Scientist: The target is a bacterial ABC transporter domain-containing protein: MANSLVKRYKGAAGPALDNFNLQVHAGEFFGLLGANGAGKTTAISIFSGLFPPDSGTVSVLGIDFHQQPNKIKQMAGLVPQDIALYDNLTGRENLLFFGRLYGLTGKKLQDRIEWCLDFSRLTDQAADFVSTYSGGMKRRLNLAAGLLHIPHILFLDEPTVGIDAQSRHLIHGQLTELNKNGTTIIYTTHYMEEAQELCSRIGIIDDGRIIEQGTPAGLLQQSGRRNLEDLFLHLTGRQLRDCQI

The starting nanobody, numbered sequentially, is: AVQLQASGGGFVQPGGSLRLSCAASGFTDDDYPMGWFRQAPGKEREFVSAINLLTDRTYYADSVKGRFTISRDNSKNTVYLQMNSLRAEDTATYYCARGEGPLLPGLSPDKFVDVWGQGTQVTVSS

The two are predicted to dock like this:
């Protein structure tokens, strides 16, 4: 839950978030939709505990960000848009590094790494350097790394950008399975068809504000629009910067 | 420290019912899932049921689906297992457990447990 969030980066012409209000319920697969530069990454970074807002309040899983930001980091997984993998390490070595950052050790860490490799379908490439991975392989490993500590809530920042259809399909299926098993998901995207396929509820962000939210079907019925892309253009006067089929 | 106290075990005839209770103490965070495992003599501990206290989603082993129901007390840190249509193969020590987080697809449920309670005996015999 986020109330009246404001975030301005030093030197920016305007705030990245400006009176941003959002509530996501436990167990939802929530889509945060908007064009590049609308504030999606800033919102996700604040929710995941990477840095505080300039003003406003954030509560994640009933935990106030200002009181216990480190507890939020332990209960949340972040899958950033910019892949933060070490190209000069193997897939397994990357998972080892991130697992240790979450405090995992011993057999628990090894069991979790093997699960992550199987989940991402990278077991056969685990000994290969990430520099040799395709973009889809990197995205799948990036997702798996965010799950090492078994987060209650998973934040994904455009996790399927620039990858092949097979990897995108796999990621969508795995996220659906995670959500069915009780993981709350907040998924940012500018691909409206993804949101219609995956998300139980969506929020449309423009210029750092939530301008509309609801179920995809409810929003389309209320507006009379045939799809979310048409609705987005109607509400914002903008076309999406990276249209995806 | 988190402590889990299981109760409600006993002797019952086949086809009978029992209700197990698990009371949690020593923690204030109810975001973590809770559930039940069981262990018959000479067998490995096996998963029975779990509830995610954040979402109220429930999970059941195939062997107990349709016969057992997991629930919780909204005002207390207590989880219940209603066991109906009991069979001789349900005879076991039942353990309450707390998990680290939501179940992950393909990871054994026992690998999610961070706190085990003491067991309560359930015996189903004619």
């Amino acid at each position: 839950m986020a109330n009246s969030l404001v975030k301005r980066y030093k030197g920016a012409a305007g705030p990245a978030l400006d009176n941003f209000n959002l509530q996501v319920h436990a167990g939802e697969f929530f889509g945060l939709l908007g064009a590049n530069g609308a504030g999606k990454t800033t919102a996700i970074s604040i929710f995941s505990g990477l840095f505080p807002p300039d003003s406003g309040t954030v509560s994640v899983l009933g935990i106030d960000f200002h009181q216990q930001p480190n507890k939020i980091k332990q209960m949340a997984g972040l899958v950033p848009q910019d892949i933060a993998l070490y190209d000069n390490l193997t897939g397994r070595e990357n998972l080892l590094f991130f697992g240790r950052l979450y405090g995992l050790t011993g057999k628990k860490l090894q069991d979790r790494i093997e699960w992550c490799l199987d989940f991402s379908r990278l077991t056969d490439q685990a000994a290969d350097f990430v520099s040799t991975y395709s973009g889809g392989m990197k995205r799948r490993l990036n997702l798996a790394a965010g799950l090492l500590h078994i987060p209650h809530i998973l934040f994904l920042d455009e996790p399927t950008v620039g990858i092949d259809a097979q990897s995108r399909h796999l990621i969508h299926g795995q996220l659906t399975e995670l959500n069915k098993n009780g993981t709350t998901i907040i998924y940012t995207t500018h691909y409206m068809e993804e949101a219609q396929e995956l998300c139980s509820r969506i929020g449309i962000i423009d210029d750092g504000r939530i301008i509309e939210q609801g179920t995809p079907a409810g929003l389309l019925q209320q507006s009379g629009r045939r799809n979310l892309e048409d609705l987005f253009l109607h509400l914002t006067g903008r076309q999406l910067r990276d249209c995806q089929i | 420290a988190v402590q889990l106290q299981a109760s409600g075990g006993g002797f019952v005839q086949p086809g009978g019912s029992l209700r197990l209770s698990c009371a949690a103490s020593g923690f204030t965070d109810d975001d973590y899932p809770m559930g039940w495992f069981r262990q018959a003599p000479g067998k490995e501990r096996e998963f029975v049921s779990a509830i995610n206290l954040l979402t109220d989603r429930t999970y059941y082993a195939d062997s107990v689906k349709g016969r057992f129901t997991i629930s919780r007390d909204n005002s207390k840190n207590t989880v219940y297992l209603q066991m109906n249509s009991l069979r001789a193969e349900d005879t076991a020590t039942y353990y309450c457990a707390r998990g680290e987080g939501p179940l992950l697809p393909g990871l054994s449920p026992d690998k999610f447990v961070d706190v085990w309670g003491q067991g309560t005996q359930v015996t189903v015999s004619s």

The structures and binding outcomes are all predictions, with no measurements behind them.

What does Y32L do in the binder's CDR1?

Colleague: It is predicted to impair binding. Y32 rests against target H152, and leucine may be a poor replacement for that flat ring. The variant cannot be placed reliably, so its contacts are unknown.

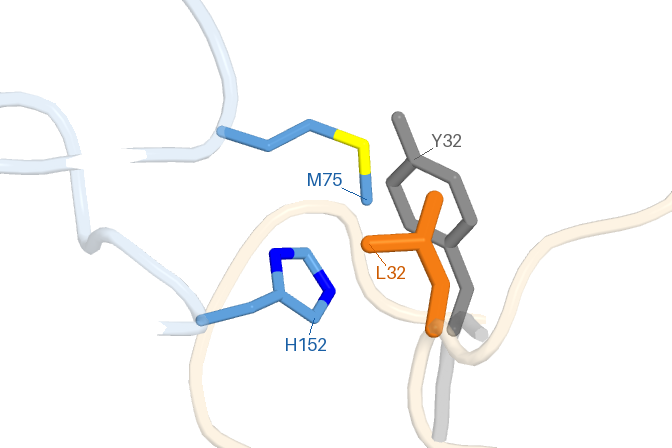
Y32L laid onto the earlier pose near target M75 and H152, with the old side chain gray, the new one orange and target residues blue. Throughout, dashed lines are the polar contacts of just the one model drawn; some don't hold up in repeat predictions, and the text doesn't count them.

Scientist: And L104G+P105L in CDR3?

Colleague: The calculation disfavors the pair. L104 lies against target W115 and I150, while P105 meets target E177 and L178 and hydrogen-bonds to W115 through its backbone. No dependable pose emerges. Losing a hydrophobic side chain or proline's rigidity could each be responsible.

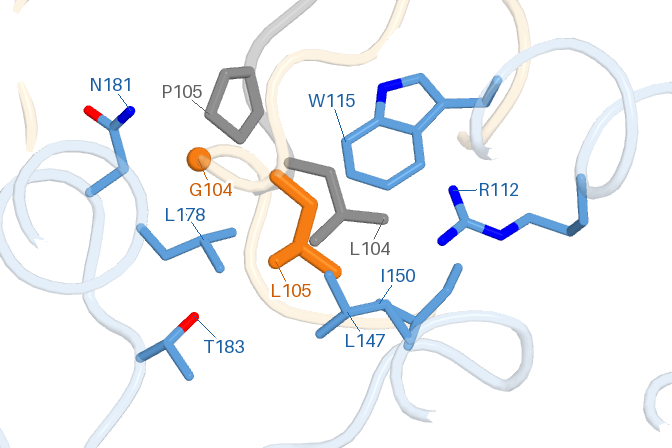
L104G+P105L with target W115, I150 and L178.

Scientist: What about D31L in CDR1?

Colleague: It is predicted to improve binding greatly, and becomes the running best. Aspartate only grazes target L61 and H152, whereas leucine nestles against target M75 and makes a backbone hydrogen bond to H152. A nonpolar side chain probably suits this greasy patch better than a charge, even though binder L54 loses its packing against target L61.

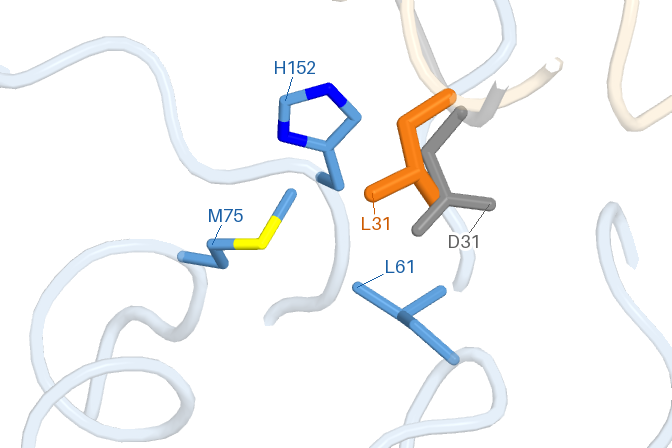
D31L with target L61, M75 and H152.

Scientist: Keeping D31L, how does L54W+L104I fare?

Colleague: That design is less likely to bind, by the model. In CDR2, tryptophan replaces glancing contacts with packing against target H152 and a hydrogen bond to the target's G182 backbone. I104 keeps target W115 and I150 and adds L178. These added contacts do not explain the decline.

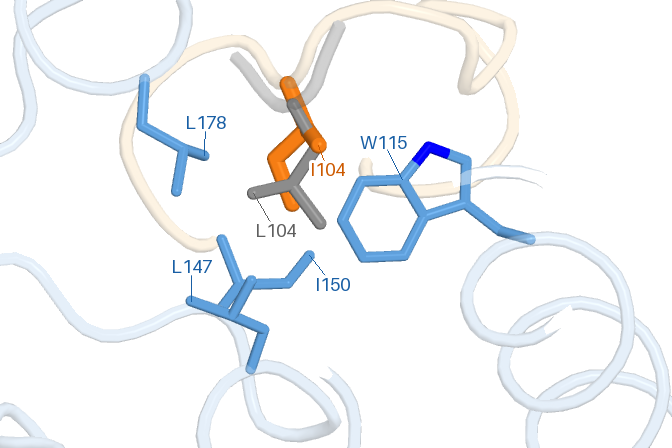
L104I with target W115, I150 and L178.

Scientist: What happens with P102L in CDR3?

Colleague: It is predicted to destabilize the complex severely. P102 fits against target H152, G182 and T183, and the leucine variant has no trustworthy placement. Proline's compact ring may both fit these target loops and hold CDR3 in shape.

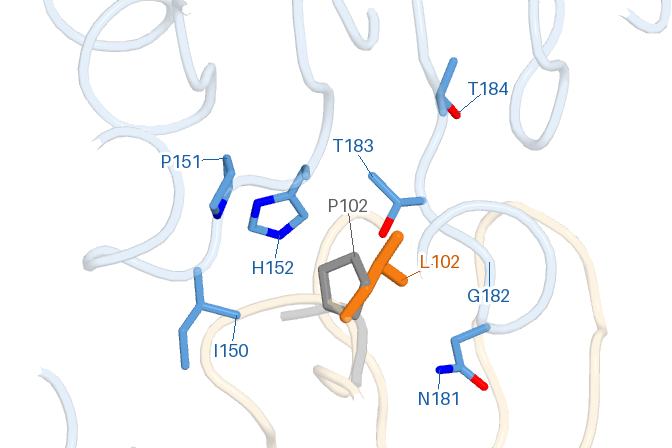
P102L with target H152, G182 and T183.

Scientist: And T55I in CDR2?

Colleague: Predicted binding is about unchanged, so the running best keeps threonine. Both residues touch target A26, and isoleucine also reaches G182, without evident benefit.

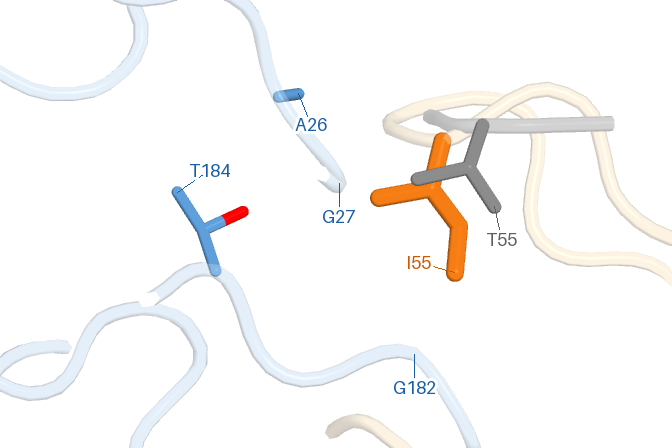
T55I with target A26 and G182.

Scientist: How does L31I compare?

Colleague: It is computed to be roughly neutral, and L31 stays. Isoleucine retains target M75 and leans on H152 instead of hydrogen-bonding to it. This suggests that hydrophobic character matters more here than that particular bond.

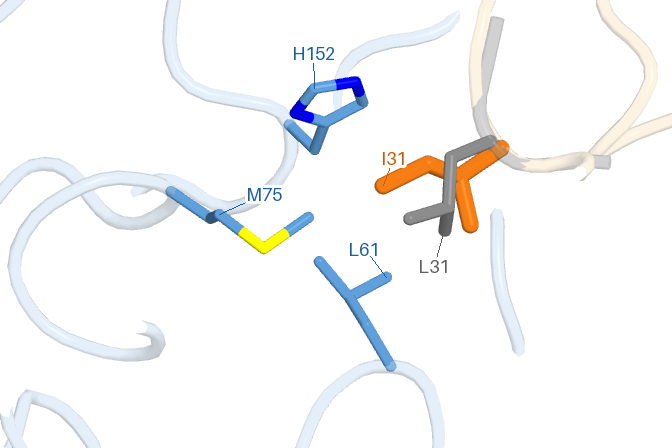
L31I with target M75 and H152.

Scientist: What does K111H do in CDR3?

Colleague: The substitution is computed to be unfavorable. Lysine forms a salt bridge with target D111, despite the target's positive K107 nearby. Histidine still touches D111 but offers a hydrogen bond instead. Being mostly uncharged, it probably gives up useful attraction.

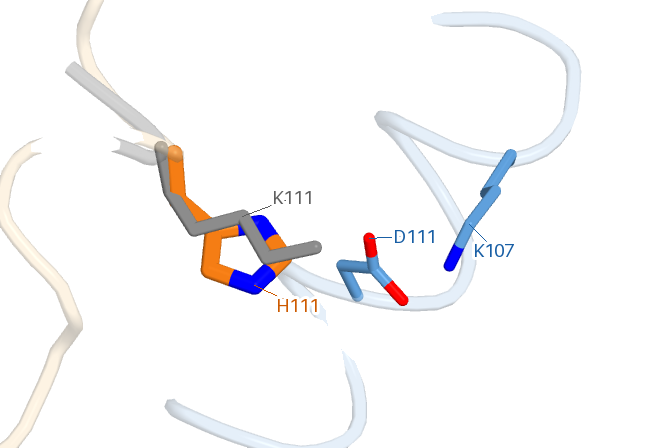
K111H with target K107 and D111.

Scientist: And P105E?

Colleague: It is predicted to impair binding. Proline's backbone hydrogen bond to target W115 and its contacts with E177 and L178 disappear, leaving glutamate just brushing target N181. The loop may need proline's constraint to sit against these helices.

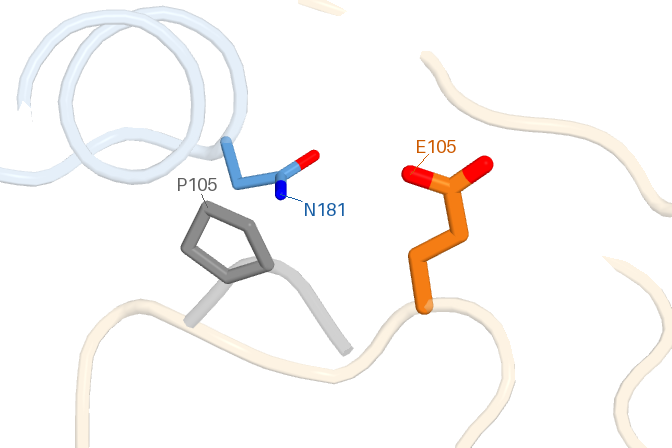
P105E near target N181, with the old binder laid onto the new pose.

Scientist: What about L104I alone?

Colleague: It is disfavored by the calculation. Both isomers contact target W115 and I150, so the partners alone give no explanation. Branching nearer the backbone may fit less well, which could also contribute to the L54W+L104I result.

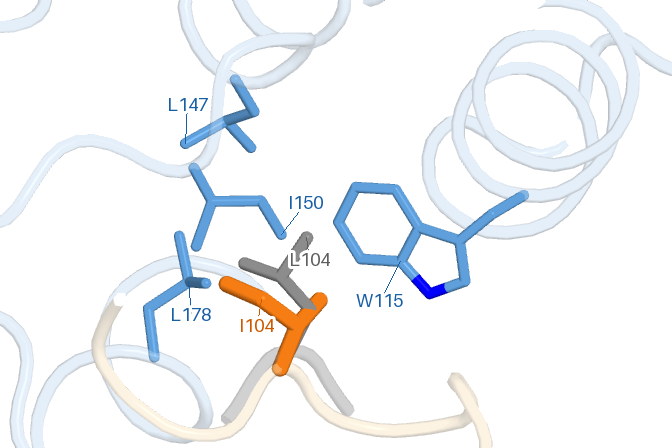
L104I with target W115, L147 and I150.

Scientist: How does R57T in CDR2 fare?

Colleague: The design is about as likely to bind, by the model, and R57 is retained. Arginine hydrogen-bonds to the target backbone at G27 and N179, while threonine only skims target K180 and G182. Those bonds apparently add little, perhaps because water satisfies the same groups.

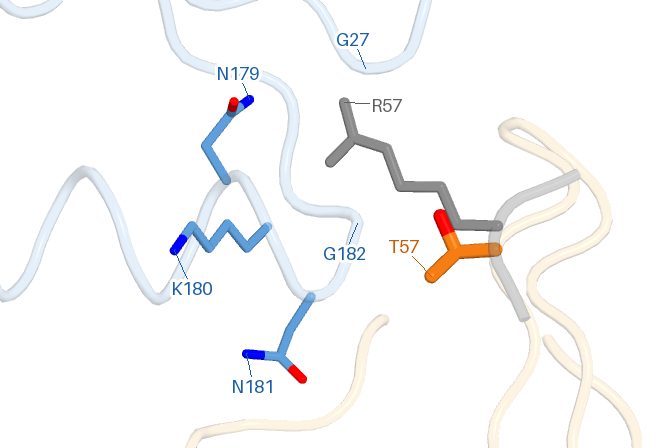
R57T with target G27, N179, K180 and G182.

Scientist: And Y59S+P105H?

Colleague: Together they are predicted to destabilize the complex. In CDR2, Y59 lies against target N181 and bonds to its backbone, whereas serine finds no lasting partner. H105 touches target N181 in place of W115, E177 and L178. CDR3 seems to shift: P102 gains target P151 and L103 gains target W115 and N181, but L104 loses target W115 and I150. Neither substitution can be blamed alone.

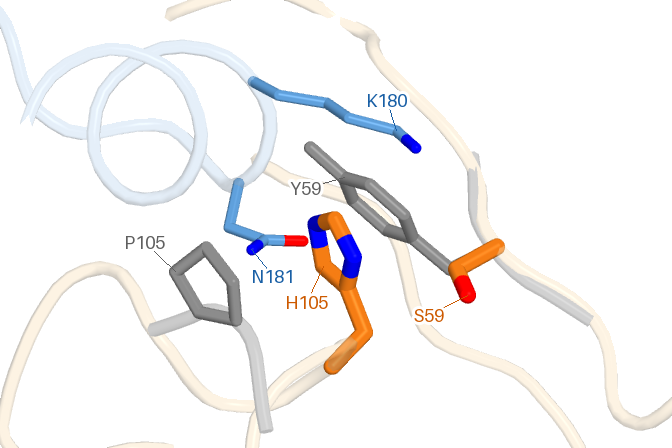
Y59S+P105H near target K180 and N181, with the old binder laid onto the new pose.

Scientist: What does E100D do in CDR3?

Colleague: It is computed to be strongly unfavorable. Aspartate keeps the salt bridges to target K108 and R112 but loses glutamate's contact with I150, and binder P102 comes away from target T183. Charge alone seems insufficient. Glutamate's extra methylene probably lets it reach the basic pair while the loop stays seated.

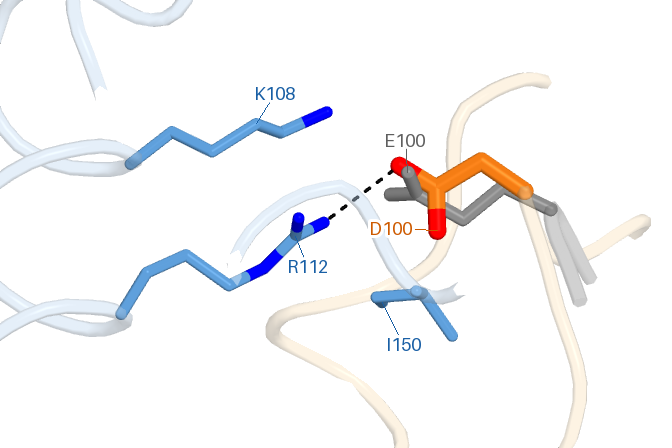
E100D with target K108, R112 and I150.

Scientist: And K111R?

Colleague: This design is less likely to bind, by the model. Like lysine, arginine touches target D111, forms the salt bridge and sits near K107, so the contacts leave the difference unexplained. Taken with K111H, it suggests that lysine's shape matters alongside its charge.

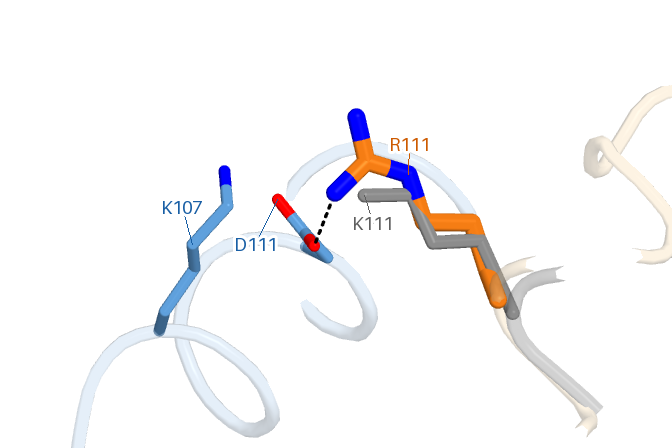
K111R with target K107 and D111.

Scientist: What about T55I+L103F?

Colleague: The pair is predicted to improve binding and joins D31L in the running best. I55 adds target G182 to its A26 contact. In CDR3, L103 only grazes target N181, and phenylalanine just skims N181 and T183. Binder L54 regains target L61, while binder R57 loses its bond to target N179. Since T55I alone is about neutral, the gain presumably comes from L103F or the combination, though such faint contacts do not show how.

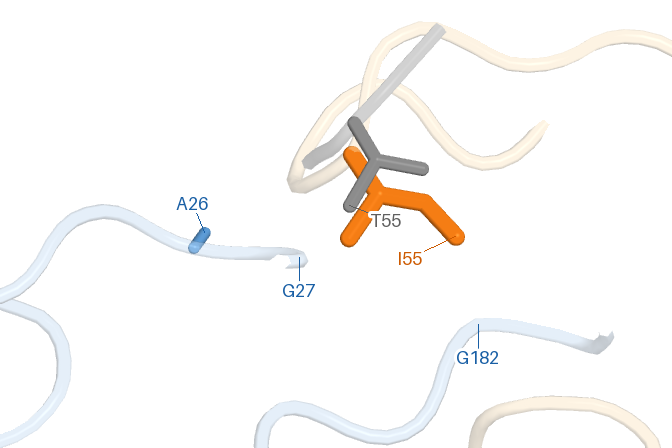
T55I with target A26, G27 and G182.

Scientist: On that background, how does E100F+L104A fare?

Colleague: The calculation heavily disfavors it, and the new contacts cannot be assigned reliably. Phenylalanine cannot form E100's salt bridges to target K108 and R112, and alanine lacks most of the bulk that L104 sets against target W115 and I150. Either loss could matter.

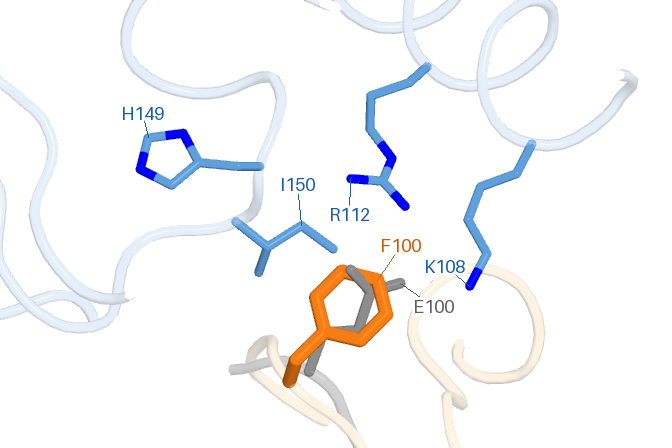
E100F laid onto the earlier pose near target K108, R112 and I150.

Scientist: And G101M in CDR3?

Colleague: It is predicted to impair binding sharply. Glycine makes only fleeting contact with target I150 and H152, and the variant's placement is uncertain. There may be no room for methionine, or the loop may need a backbone conformation that glycine adopts easily.

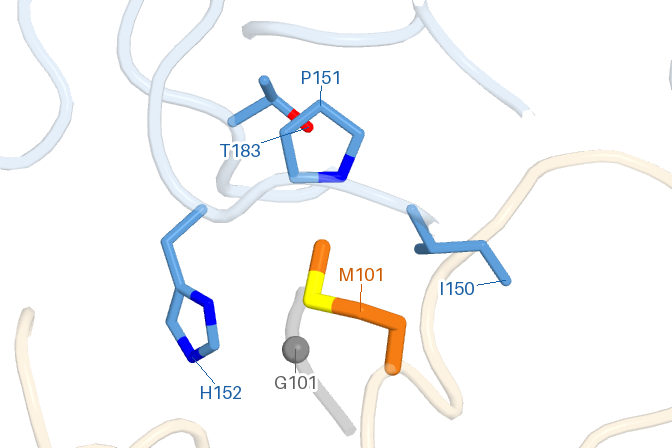
G101M with target I150, P151 and H152.

Scientist: Which design is best overall?

Colleague: D31L+T55I+L103F, which is predicted to bind far better than the start, with moderate confidence in its modelled interface: AVQLQASGGGFVQPGGSLRLSCAASGFTDDLYPMGWFRQAPGKEREFVSAINLLIDRTYYADSVKGRFTISRDNSKNTVYLQMNSLRAEDTATYYCARGEGPFLPGLSPDKFVDVWGQGTQVTVSS

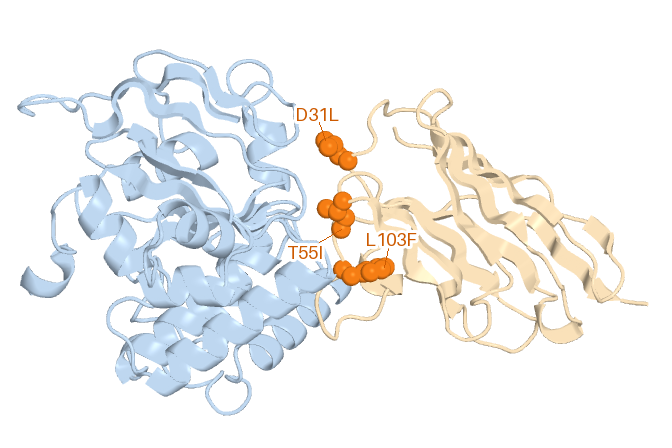
The whole final complex, with the target pale blue, the binder pale orange and the side chains of D31L+T55I+L103F as orange spheres.

Scientist: What does this target want from a binder?

Colleague: The predictions favor an interface carried largely by CDR3. Hydrophobic L104, L107 and F112 cover target W115 and I150, with leucine preferred at 104, though the other two are never varied. Glycine at 101 and prolines at 102 and 105 probably shape the loop. Glutamate at 100 pairs with target K108 and R112, and lysine at 111 with target D111.

In CDR1, they favor leucine or isoleucine at 31 against target M75, and tyrosine at 32 against target H152. CDR2 is more tolerant at 55 and 57, and I55 is favored together with F103.

They argue against aspartate at 31, replacing that glycine or those prolines, and assuming that conservative substitutions are safe: E100D, L104I and K111R all keep their main partners, yet each is predicted to impair binding.